Client: The target is a signal transducing protein from Bacillota: MLKNLIKNLLQAKWEIVFSTQNIEKYAKVKGKLLNNKIKIKTEMCSSGGGQGGGYGFATTYHILVRSEDIHKANEAIHSIC

The starting nanobody, numbered sequentially, is: QLQLVESGGGLVQPGGSLRLSCEASGFTFSGYDQYWYRQAPGKQRELVAFITYSGNTAYADSVKGRFTISRDNAKNTVYLQMNSLRPEDTAIYYCVTEISGPDGNTLYWGKGTPVTVSS

Predicted structure:
Amino acid sequence: MLKNLIKNLLQAKWEIVFSTQNIEKYAKVKGKLLNNKIKIKTEMCSSGGGQGGGYGFATTYHILVRSEDIHKANEAIHSIC
Amino acid sequence: QLQLVESGGGLVQPGGSLRLSCEASGFTFSGYDQYWYRQAPGKQRELVAFITYSGNTAYADSVKGRFTISRDNAKNTVYLQMNSLRPEDTAIYYCVTEISGPDGNTLYWGKGTPVTVSS
């Protein structure tokens, strides 16, 4: 029970800051965040599978940062600093 | 414990080719994304190529059509085939593994292999 509460708090602290179906943008944004020493997590989500005959068409790439890093991450992604 | 060992760098003339290798040990290689980064003197490290654990690839605009990243999970190795090399490709090339963990993903960097493209 306590483990589940702590896990939920940890999961609630990770927020999506960038989502794309373009693997090149995914790799570039990850590089910008990591070069700014921002902790990230990543997820790949595929919907439907096989639609359009290609697996890459349905894949969405998510980059998550901790809630306290949202503003810093947005600055890094948009080249404000 | 975790090790990344790059090889294949060297001196090559413009228009030439090199194949970099990075042999990994100390972790389950097939489960993680792999990168090649490079750093030229006086510049920041920049992404060159990226390959996901499932084999999807991405490249920096400056190397598209000339460089190819690939992986051989049976040999715990990631490769970078570099064709049509230019002097601006001169850099130290780093193999990088991204490992997921409870506090976020961590990058582990190899020691680098130097590549010089010069007449």
């Amino acid at each position: 029970m306590l483990k589940n509460l702590i896990k939920n708090l940890l999961q609630a602290k990770w927020e999506i800051v960038f989502s794309t179906q373009n693997i090149e943008k995914y790799a570039k944004v990850k590089g910008k965040l990591l070069n700014n020493k921002i902790k990230i997590k990543t997820e790949m989500c595929s919907s439907g599978g096989g639609q359009g005959g290609g697996y890459g068409f349905a894949t969405t790439y998510h980059i998550l940062v901790r809630s306290e890093d949202i503003h810093k991450a947005n600055e890094a992604i948009h080249s404000i600093c | 414990q975790l090790q990344l060992v790059e090889s294949g760098g060297g001196l090559v003339q413009p228009g030439g080719s090199l194949r970099l290798s990075c042999e990994a040990s100390g972790f389950t290689f097939s489960g993680y994304d792999q990168y090649w980064y490079r750093q030229a003197p006086g510049k920041q490290r920049e992404l060159v190529a990226f390959i996901t654990y499932s084999g999807n690839t991405a490249y920096a605009d400056s190397v598209k059509g000339r460089f190819t990243i690939s992986r051989d999970n049976a040999k715990n190795t990631v490769y970078l085939q570099m064709n049509s090399l230019r002097p601006e490709d001169t850099a130290i090339y780093y193999c990088v593994t991204e490992i997921s963990g409870p506090d976020g993903n961590t990058l582990y960097w190899g020691k680098g292999t130097p590549v010089t493209v010069s007449s």

Consultant: All structures and binding effects here are predictions and may be mistaken.

Client: The first mutant changes the binder's tyrosine 35 to aspartate, phenylalanine 50 to isoleucine, aspartate 103 to leucine and asparagine 105 to leucine. Is it better, worse or a tie?

Consultant: Tyr35 hydrogen-bonds to target Lys30, and Phe50 rests on target Ile23, Tyr26, Ala27 and Lys30. Asp103 grazes target Trp14 and Lys39, while Asn105 hydrogen-bonds to target Thr42 and, backbone to backbone, Ile40. The prediction is worse, with no reliable placement. Losing the aromatic rings around Lys30 may contribute.

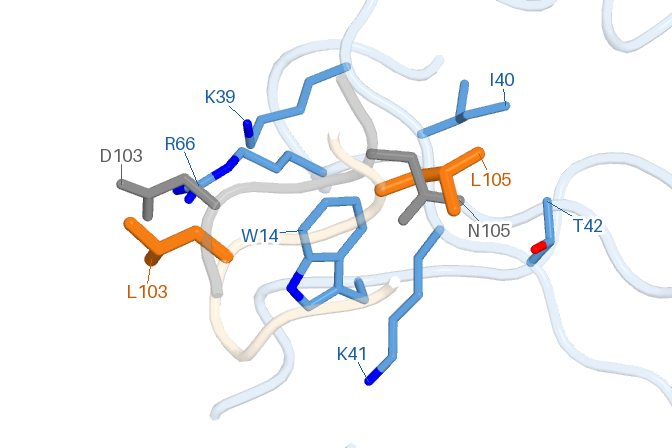
Asparagine 105 to leucine and aspartate 103 to leucine, with old side chains gray, new ones orange, and target residues, including Trp14, Ile40 and Thr42, blue. These views use one predicted model apiece and draw its polar contacts as dashes; some don't hold up in repeat predictions, and the text doesn't count them.

Client: Is threonine 52 to valine, tyrosine 53 to glutamate, glutamate 98 to aspartate and leucine 107 to isoleucine an upgrade or a downgrade?

Consultant: Thr52 and Tyr53 lie against target Met44, Glu98 forms a salt bridge with target Lys30, and Leu107 meets target Leu34. It is a predicted sideways move, so the parent sequence stays. Asp98 and Ile107 preserve their predecessors' contacts, and Val52 meets target Ile23. Lost contacts with target Met44 and Tyr61 may be offset by new ones from CDR3, the binder's third binding loop, to target Lys39, Lys41 and Thr42.

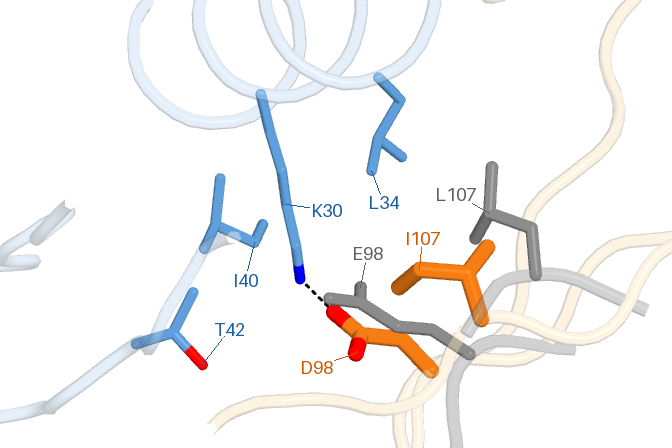
Glutamate 98 to aspartate and leucine 107 to isoleucine, with target Lys30 and Leu34.

Client: Do aspartate 33 to asparagine, phenylalanine 50 to isoleucine, glycine 101 to aspartate and asparagine 105 to aspartate reduce affinity?

Consultant: Asp33 pairs with target Lys30, Phe50 covers that helix, Gly101 brushes target Lys41, and Asn105 bonds to target Ile40 and Thr42. Yes, predicted affinity falls, and the pose is uncertain. Removing both a charge and a ring beside Lys30 is a plausible cause.

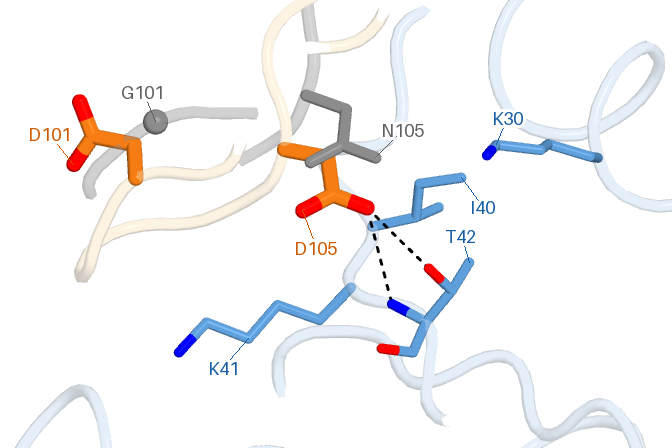
Asparagine 105 to aspartate and glycine 101 to aspartate, with target Ile40, Lys41 and Thr42.

Client: Is binding worse or better with tyrosine 53 to leucine, alanine 58 to leucine, glycine 101 to glutamine and proline 102 to phenylalanine?

Consultant: Tyr53 touches target Met44, and Ala58 sits against target Ile23 and Glu24. Gly101 and Pro102 skim target Lys41, the proline also Trp14. Modelled binding is worse, without a dependable pose. Leucine may crowd the helix where alanine fits, though no replacement is isolated.

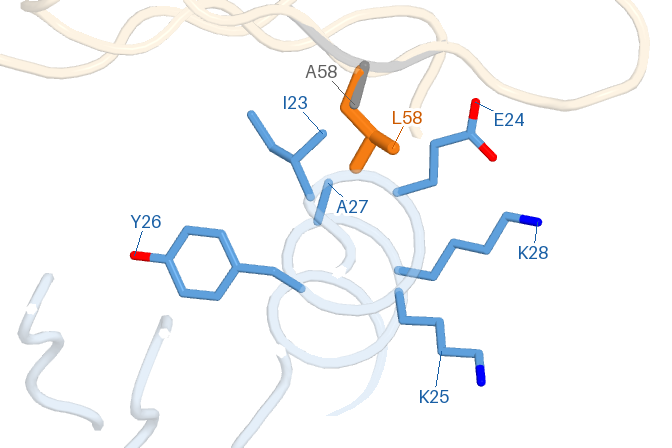
Alanine 58 to leucine, overlaid on the earlier pose, with target Ile23 and Glu24.

Client: What do glutamine 34 to asparagine, threonine 57 to lysine and asparagine 105 to serine do to the interaction?

Consultant: Gln34 has no lasting contact, Thr57 grazes target Ile23, and Asn105 bonds to target Ile40 and Thr42. They tighten the predicted interaction, and this becomes the parent sequence. Ser105 keeps the backbone bond to Ile40 but loses Thr42, and the other positions gain nothing, so the contacts do not explain the improvement.

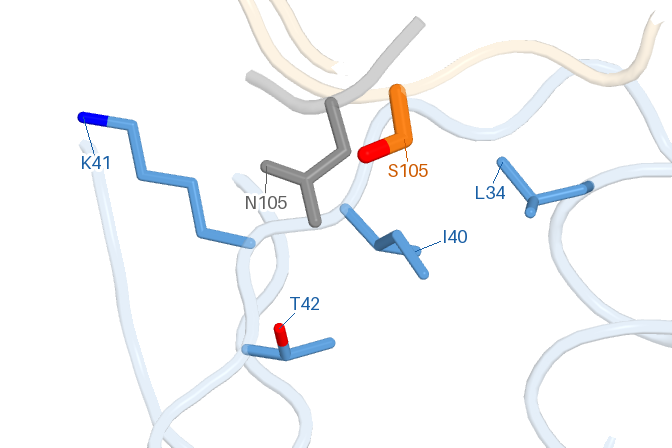
Asparagine 105 to serine, with target Ile40 and Thr42.

Client: Tag lysine 57 to threonine, glutamate 98 to arginine and serine 105 to arginine: better, worse or tie?

Consultant: Lys57 brushes target Ile23, Glu98 pairs with target Lys30 and leans on Leu34, and Ser105 bonds to target Ile40. The prediction is far worse, with no trustworthy pose. Arginine 98 probably turns attraction to Lys30 into repulsion.

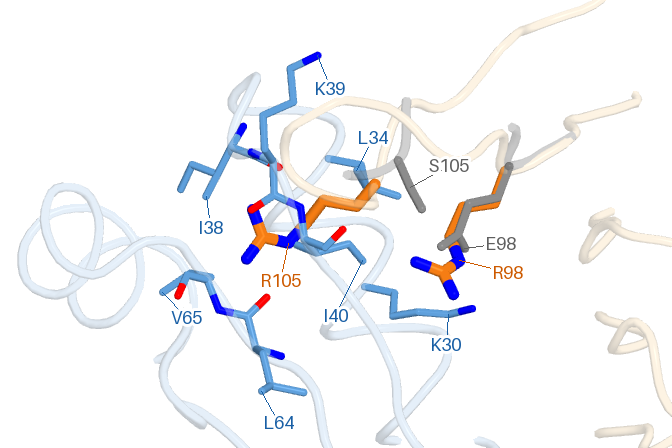
Glutamate 98 to arginine and serine 105 to arginine, overlaid on the earlier pose, with target Lys30, Leu34 and Ile40.

Client: Upgrade or downgrade: tyrosine 35 to tryptophan, alanine 58 to phenylalanine, aspartate 103 to glutamine and serine 105 to aspartate?

Consultant: Here Tyr35 only skims target Ala27, Lys30 and Gly31. Ala58 meets target Ile23 and Glu24, Asp103 grazes target Trp14 and Lys39, and Ser105 bonds to target Ile40. It is a large predicted downgrade, leaving the pose unresolved. The bigger rings may not fit against the helix.

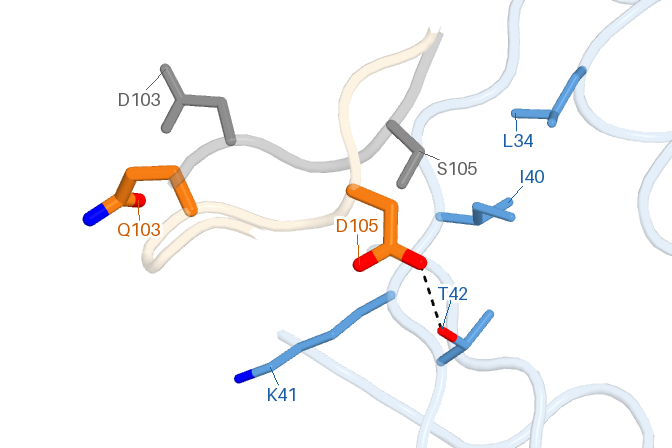
Serine 105 to aspartate and aspartate 103 to glutamine, with target Ile40, Lys41 and Thr42.

Client: Do threonine 52 to valine, lysine 57 to valine and glutamate 98 to glutamine reduce affinity?

Consultant: Thr52 and Lys57 lightly touch target Ile23, while Glu98 meets target Leu34 and pairs with Lys30. Yes, computed affinity drops sharply, and no clear pose emerges. Valine 52 also appears in the tied mutant, which keeps an acid at 98, so suspicion falls on the lost charge.

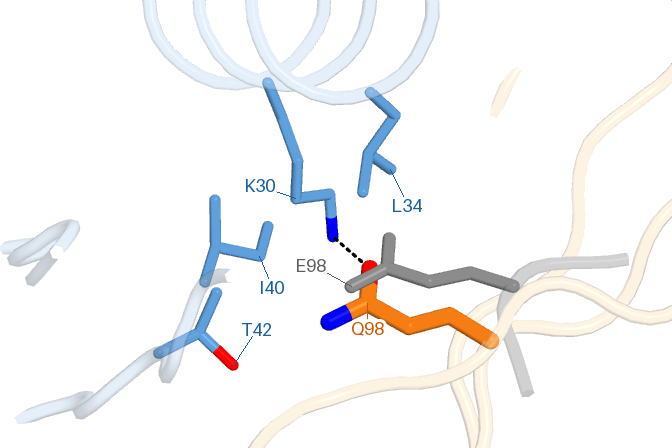
Glutamate 98 to glutamine, with target Lys30 and Leu34.

Client: Is binding worse or better with phenylalanine 50 to aspartate, threonine 52 to tryptophan, aspartate 103 to phenylalanine and glycine 104 to glutamine?

Consultant: Phe50 covers the target helix from Ile23 to Lys30, with Thr52 at its edge. Asp103 and Gly104 skim the target around Trp14 and Lys39 to Lys41. Predicted binding is far worse, with no credible placement. Aspartate probably suits the largely nonpolar patch under Phe50 poorly.

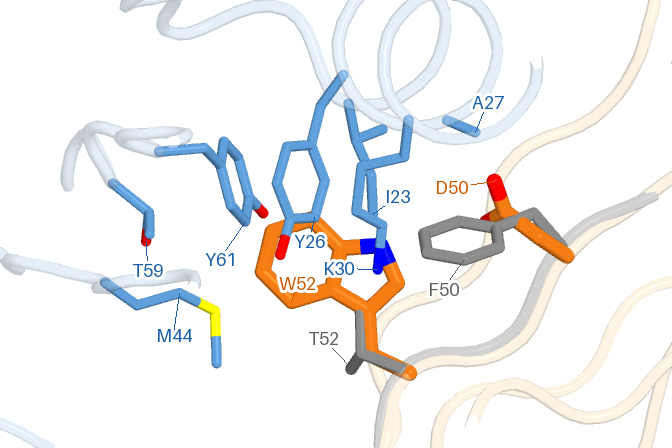
Phenylalanine 50 to aspartate and threonine 52 to tryptophan, overlaid on the earlier pose, with target Ile23, Tyr26, Ala27 and Lys30.

Client: Say what tyrosine 32 to lysine, aspartate 33 to glutamate, lysine 57 to threonine and glycine 101 to arginine do to the interaction.

Consultant: Tyr32 and Gly101 make no stable contact, Asp33 pairs with target Lys30, and Lys57 brushes target Ile23. The modelled interaction tightens, giving a new parent sequence. Glu33 keeps the salt bridge and adds a hydrogen bond to target Tyr26, while Lys32 and Arg101 stay unengaged. Glutamate's longer reach may help, but Thr52 also settles on target Ile23, and Asp103 pairs with target Lys39.

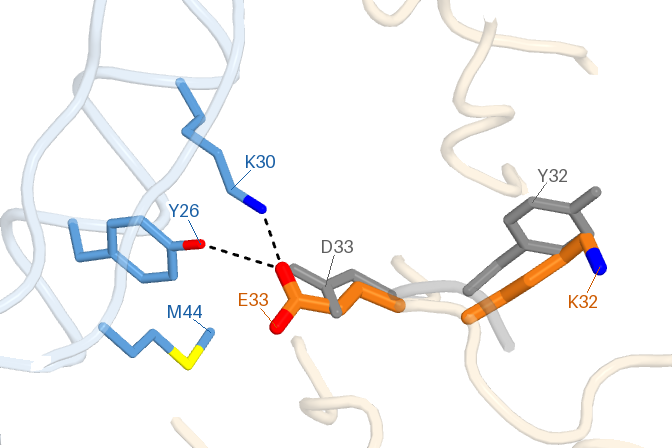
Aspartate 33 to glutamate and tyrosine 32 to lysine, with target Tyr26, Lys30 and Met44.

Client: Better, worse or tie for threonine 52 to serine?

Consultant: Thr52 rests on target Ile23. The prediction is better, and serine is carried forward. Ser52 has no persistent contact, so although the gain belongs to this replacement, the contacts leave it unexplained.

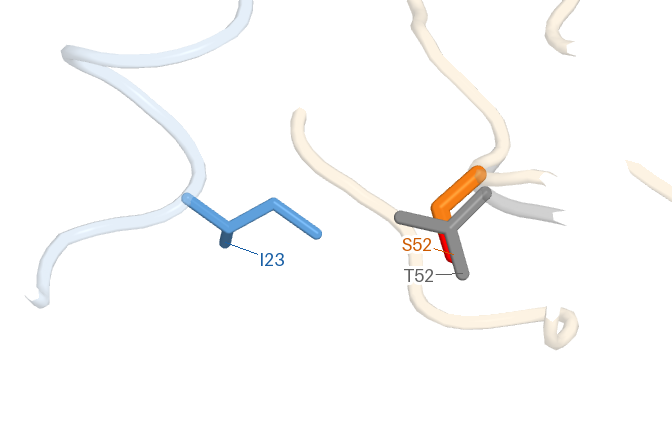
Threonine 52 to serine, with target Ile23.

Client: Is tyrosine 35 to glutamine, tyrosine 59 to phenylalanine and glycine 104 to leucine an upgrade or a downgrade?

Consultant: Tyr35 hydrogen-bonds to target Lys30, Tyr59 grazes target Glu24, and Gly104 skims target Trp14 and Lys39 to Lys41. A steep downgrade is predicted, without a reliable pose. Glutamine may not replace the ring, and CDR3 may need glycine's small size or flexibility at 104.

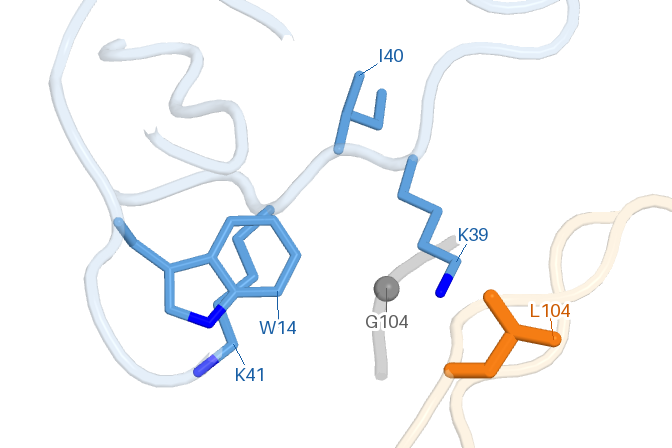
Glycine 104 to leucine, with target Trp14, Lys39, Ile40 and Lys41.

Client: Do glutamate 33 to aspartate, threonine 57 to proline and serine 105 to asparagine reduce affinity?

Consultant: Glu33 engages target Tyr26 and Lys30, Thr57 brushes target Ile23, and Ser105 bonds to target Ile40. No, expected affinity is about the same, and the parent sequence stays. The salt bridge and backbone bond survive. Asn105 adds packing against Ile40, perhaps balancing the lost Tyr26 bond and binder Thr106's lost contact with target Lys39.

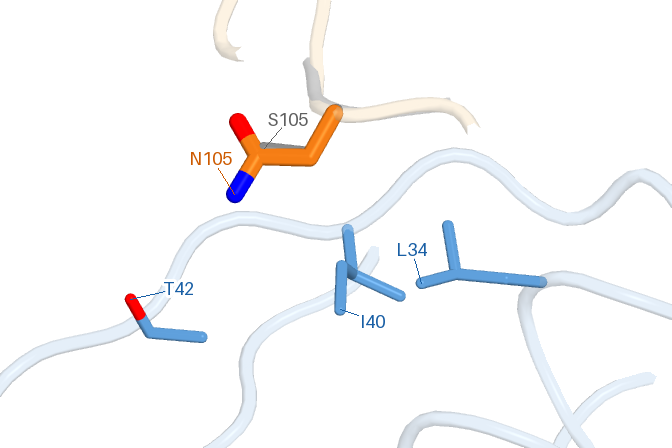
Serine 105 to asparagine, with target Leu34, Ile40 and Thr42.

Client: Is binding worse or better with tyrosine 35 to glutamine, glutamate 98 to methionine and arginine 101 to glutamine?

Consultant: Tyr35 and Glu98 both hold target Lys30, Glu98 also touches target Leu34, and Arg101 has no regular partner. Computed binding is far worse, and the placement is unclear. Methionine cannot form a salt bridge, which again suggests that Lys30 needs an acid there.

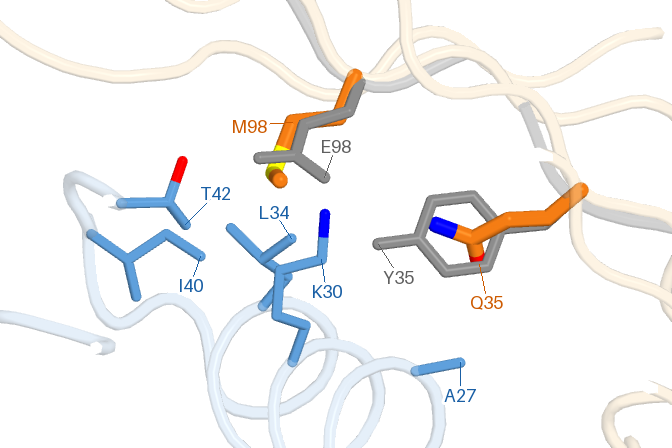
Glutamate 98 to methionine and tyrosine 35 to glutamine, overlaid on the earlier pose, with target Ala27, Lys30 and Leu34.

Client: What do serine 54 to lysine, asparagine 56 to leucine and leucine 107 to isoleucine do to the interaction?

Consultant: Ser54 has no lasting contact, Asn56 grazes target Ile23 and Tyr61, and Leu107 meets target Leu34. They tighten the predicted interaction, and all enter the parent sequence. Leu56 lies against Ile23, Ile107 keeps Leu34, and Lys54 stays free. Binder Tyr35 now presses on target Lys30 and Leu34, and binder Tyr37 shifts its hydrogen bond from target Asn35 to the Gly31 backbone. Improved nonpolar packing is a likely reason.

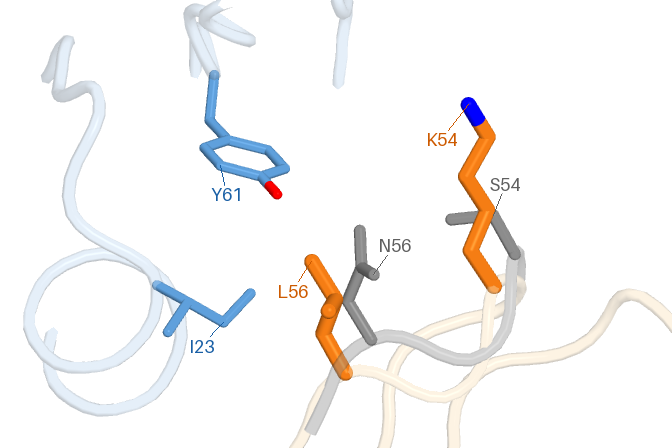
Asparagine 56 to leucine and serine 54 to lysine, with target Ile23 and Tyr61.

Client: Tag glutamate 33 to aspartate, serine 105 to asparagine and isoleucine 107 to leucine: better, worse or tie?

Consultant: Glu33 engages target Tyr26 and Lys30, Ser105 bonds to target Ile40, and Ile107 touches target Leu34. The prediction is worse. Asp33 keeps the salt bridge but loses Tyr26, and binder Tyr35 loses its hold on Lys30 and Leu34, apparently outweighing gains such as Asn105 against Ile40. The first two replacements also occur in a tied mutant, hinting that isoleucine 107 matters, though the backgrounds differ.

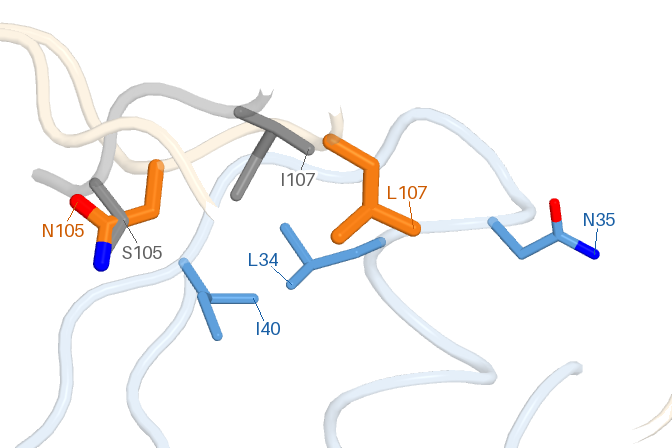
Serine 105 to asparagine and isoleucine 107 to leucine, with target Leu34, Asn35 and Ile40.

Client: Upgrade or downgrade: serine 52 to aspartate, leucine 56 to isoleucine, aspartate 103 to threonine and glycine 104 to methionine?

Consultant: Ser52 grazes target Ile23, Leu56 rests on it, and Asp103 and Gly104 skim the target around Trp14 and Lys39. It is a large predicted downgrade, with no dependable pose. Every mutant replacing Gly104 fares far worse, suggesting little room there, although other replacements always accompany it.

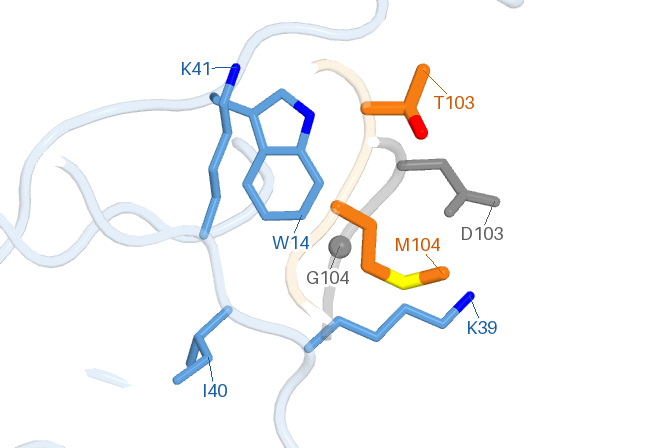
Glycine 104 to methionine and aspartate 103 to threonine, with target Trp14, Lys39, Ile40 and Lys41.

Client: Which design is best overall?

Consultant: The mutant that introduces Lys54, Leu56 and Ile107, which also inherits Lys32, Glu33, Asn34, Ser52, Arg101 and Ser105. It is predicted to bind far better than the start, with moderate confidence in its interface. Its sequence is: QLQLVESGGGLVQPGGSLRLSCEASGFTFSGKENYWYRQAPGKQRELVAFISYKGLTAYADSVKGRFTISRDNAKNTVYLQMNSLRPEDTAIYYCVTEISRPDGSTIYWGKGTPVTVSS

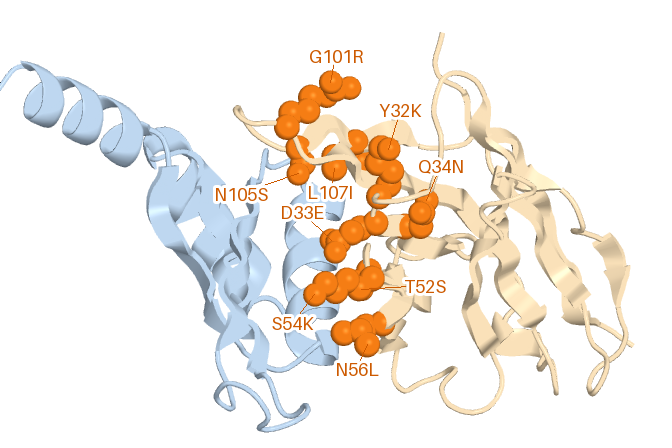
The whole final complex, target pale blue and binder pale orange, with side chains that differ from the start as orange spheres.

Client: What does this target want from a binder?

Consultant: The predictions favor surrounding target Lys30 with acids at binder positions 33 and 98 and the rings of Tyr35 and Phe50, with glutamate at 33 also reaching target Tyr26. They favor nonpolar Leu56 and Ile107 against target Ile23 and Leu34, small residues at 52 and 58, and serine or asparagine at 105, whose backbone bonds to target Ile40. The binder's framework adds Lys64 pairing with target Glu24, and Tyr37 and Arg45 around target Asn35.

They argue against neutralizing or reversing the charge at 98, replacing Tyr35 or Phe50, and adding bulk at 58 or 104. Each of those warnings is inferred from mutants with several replacements.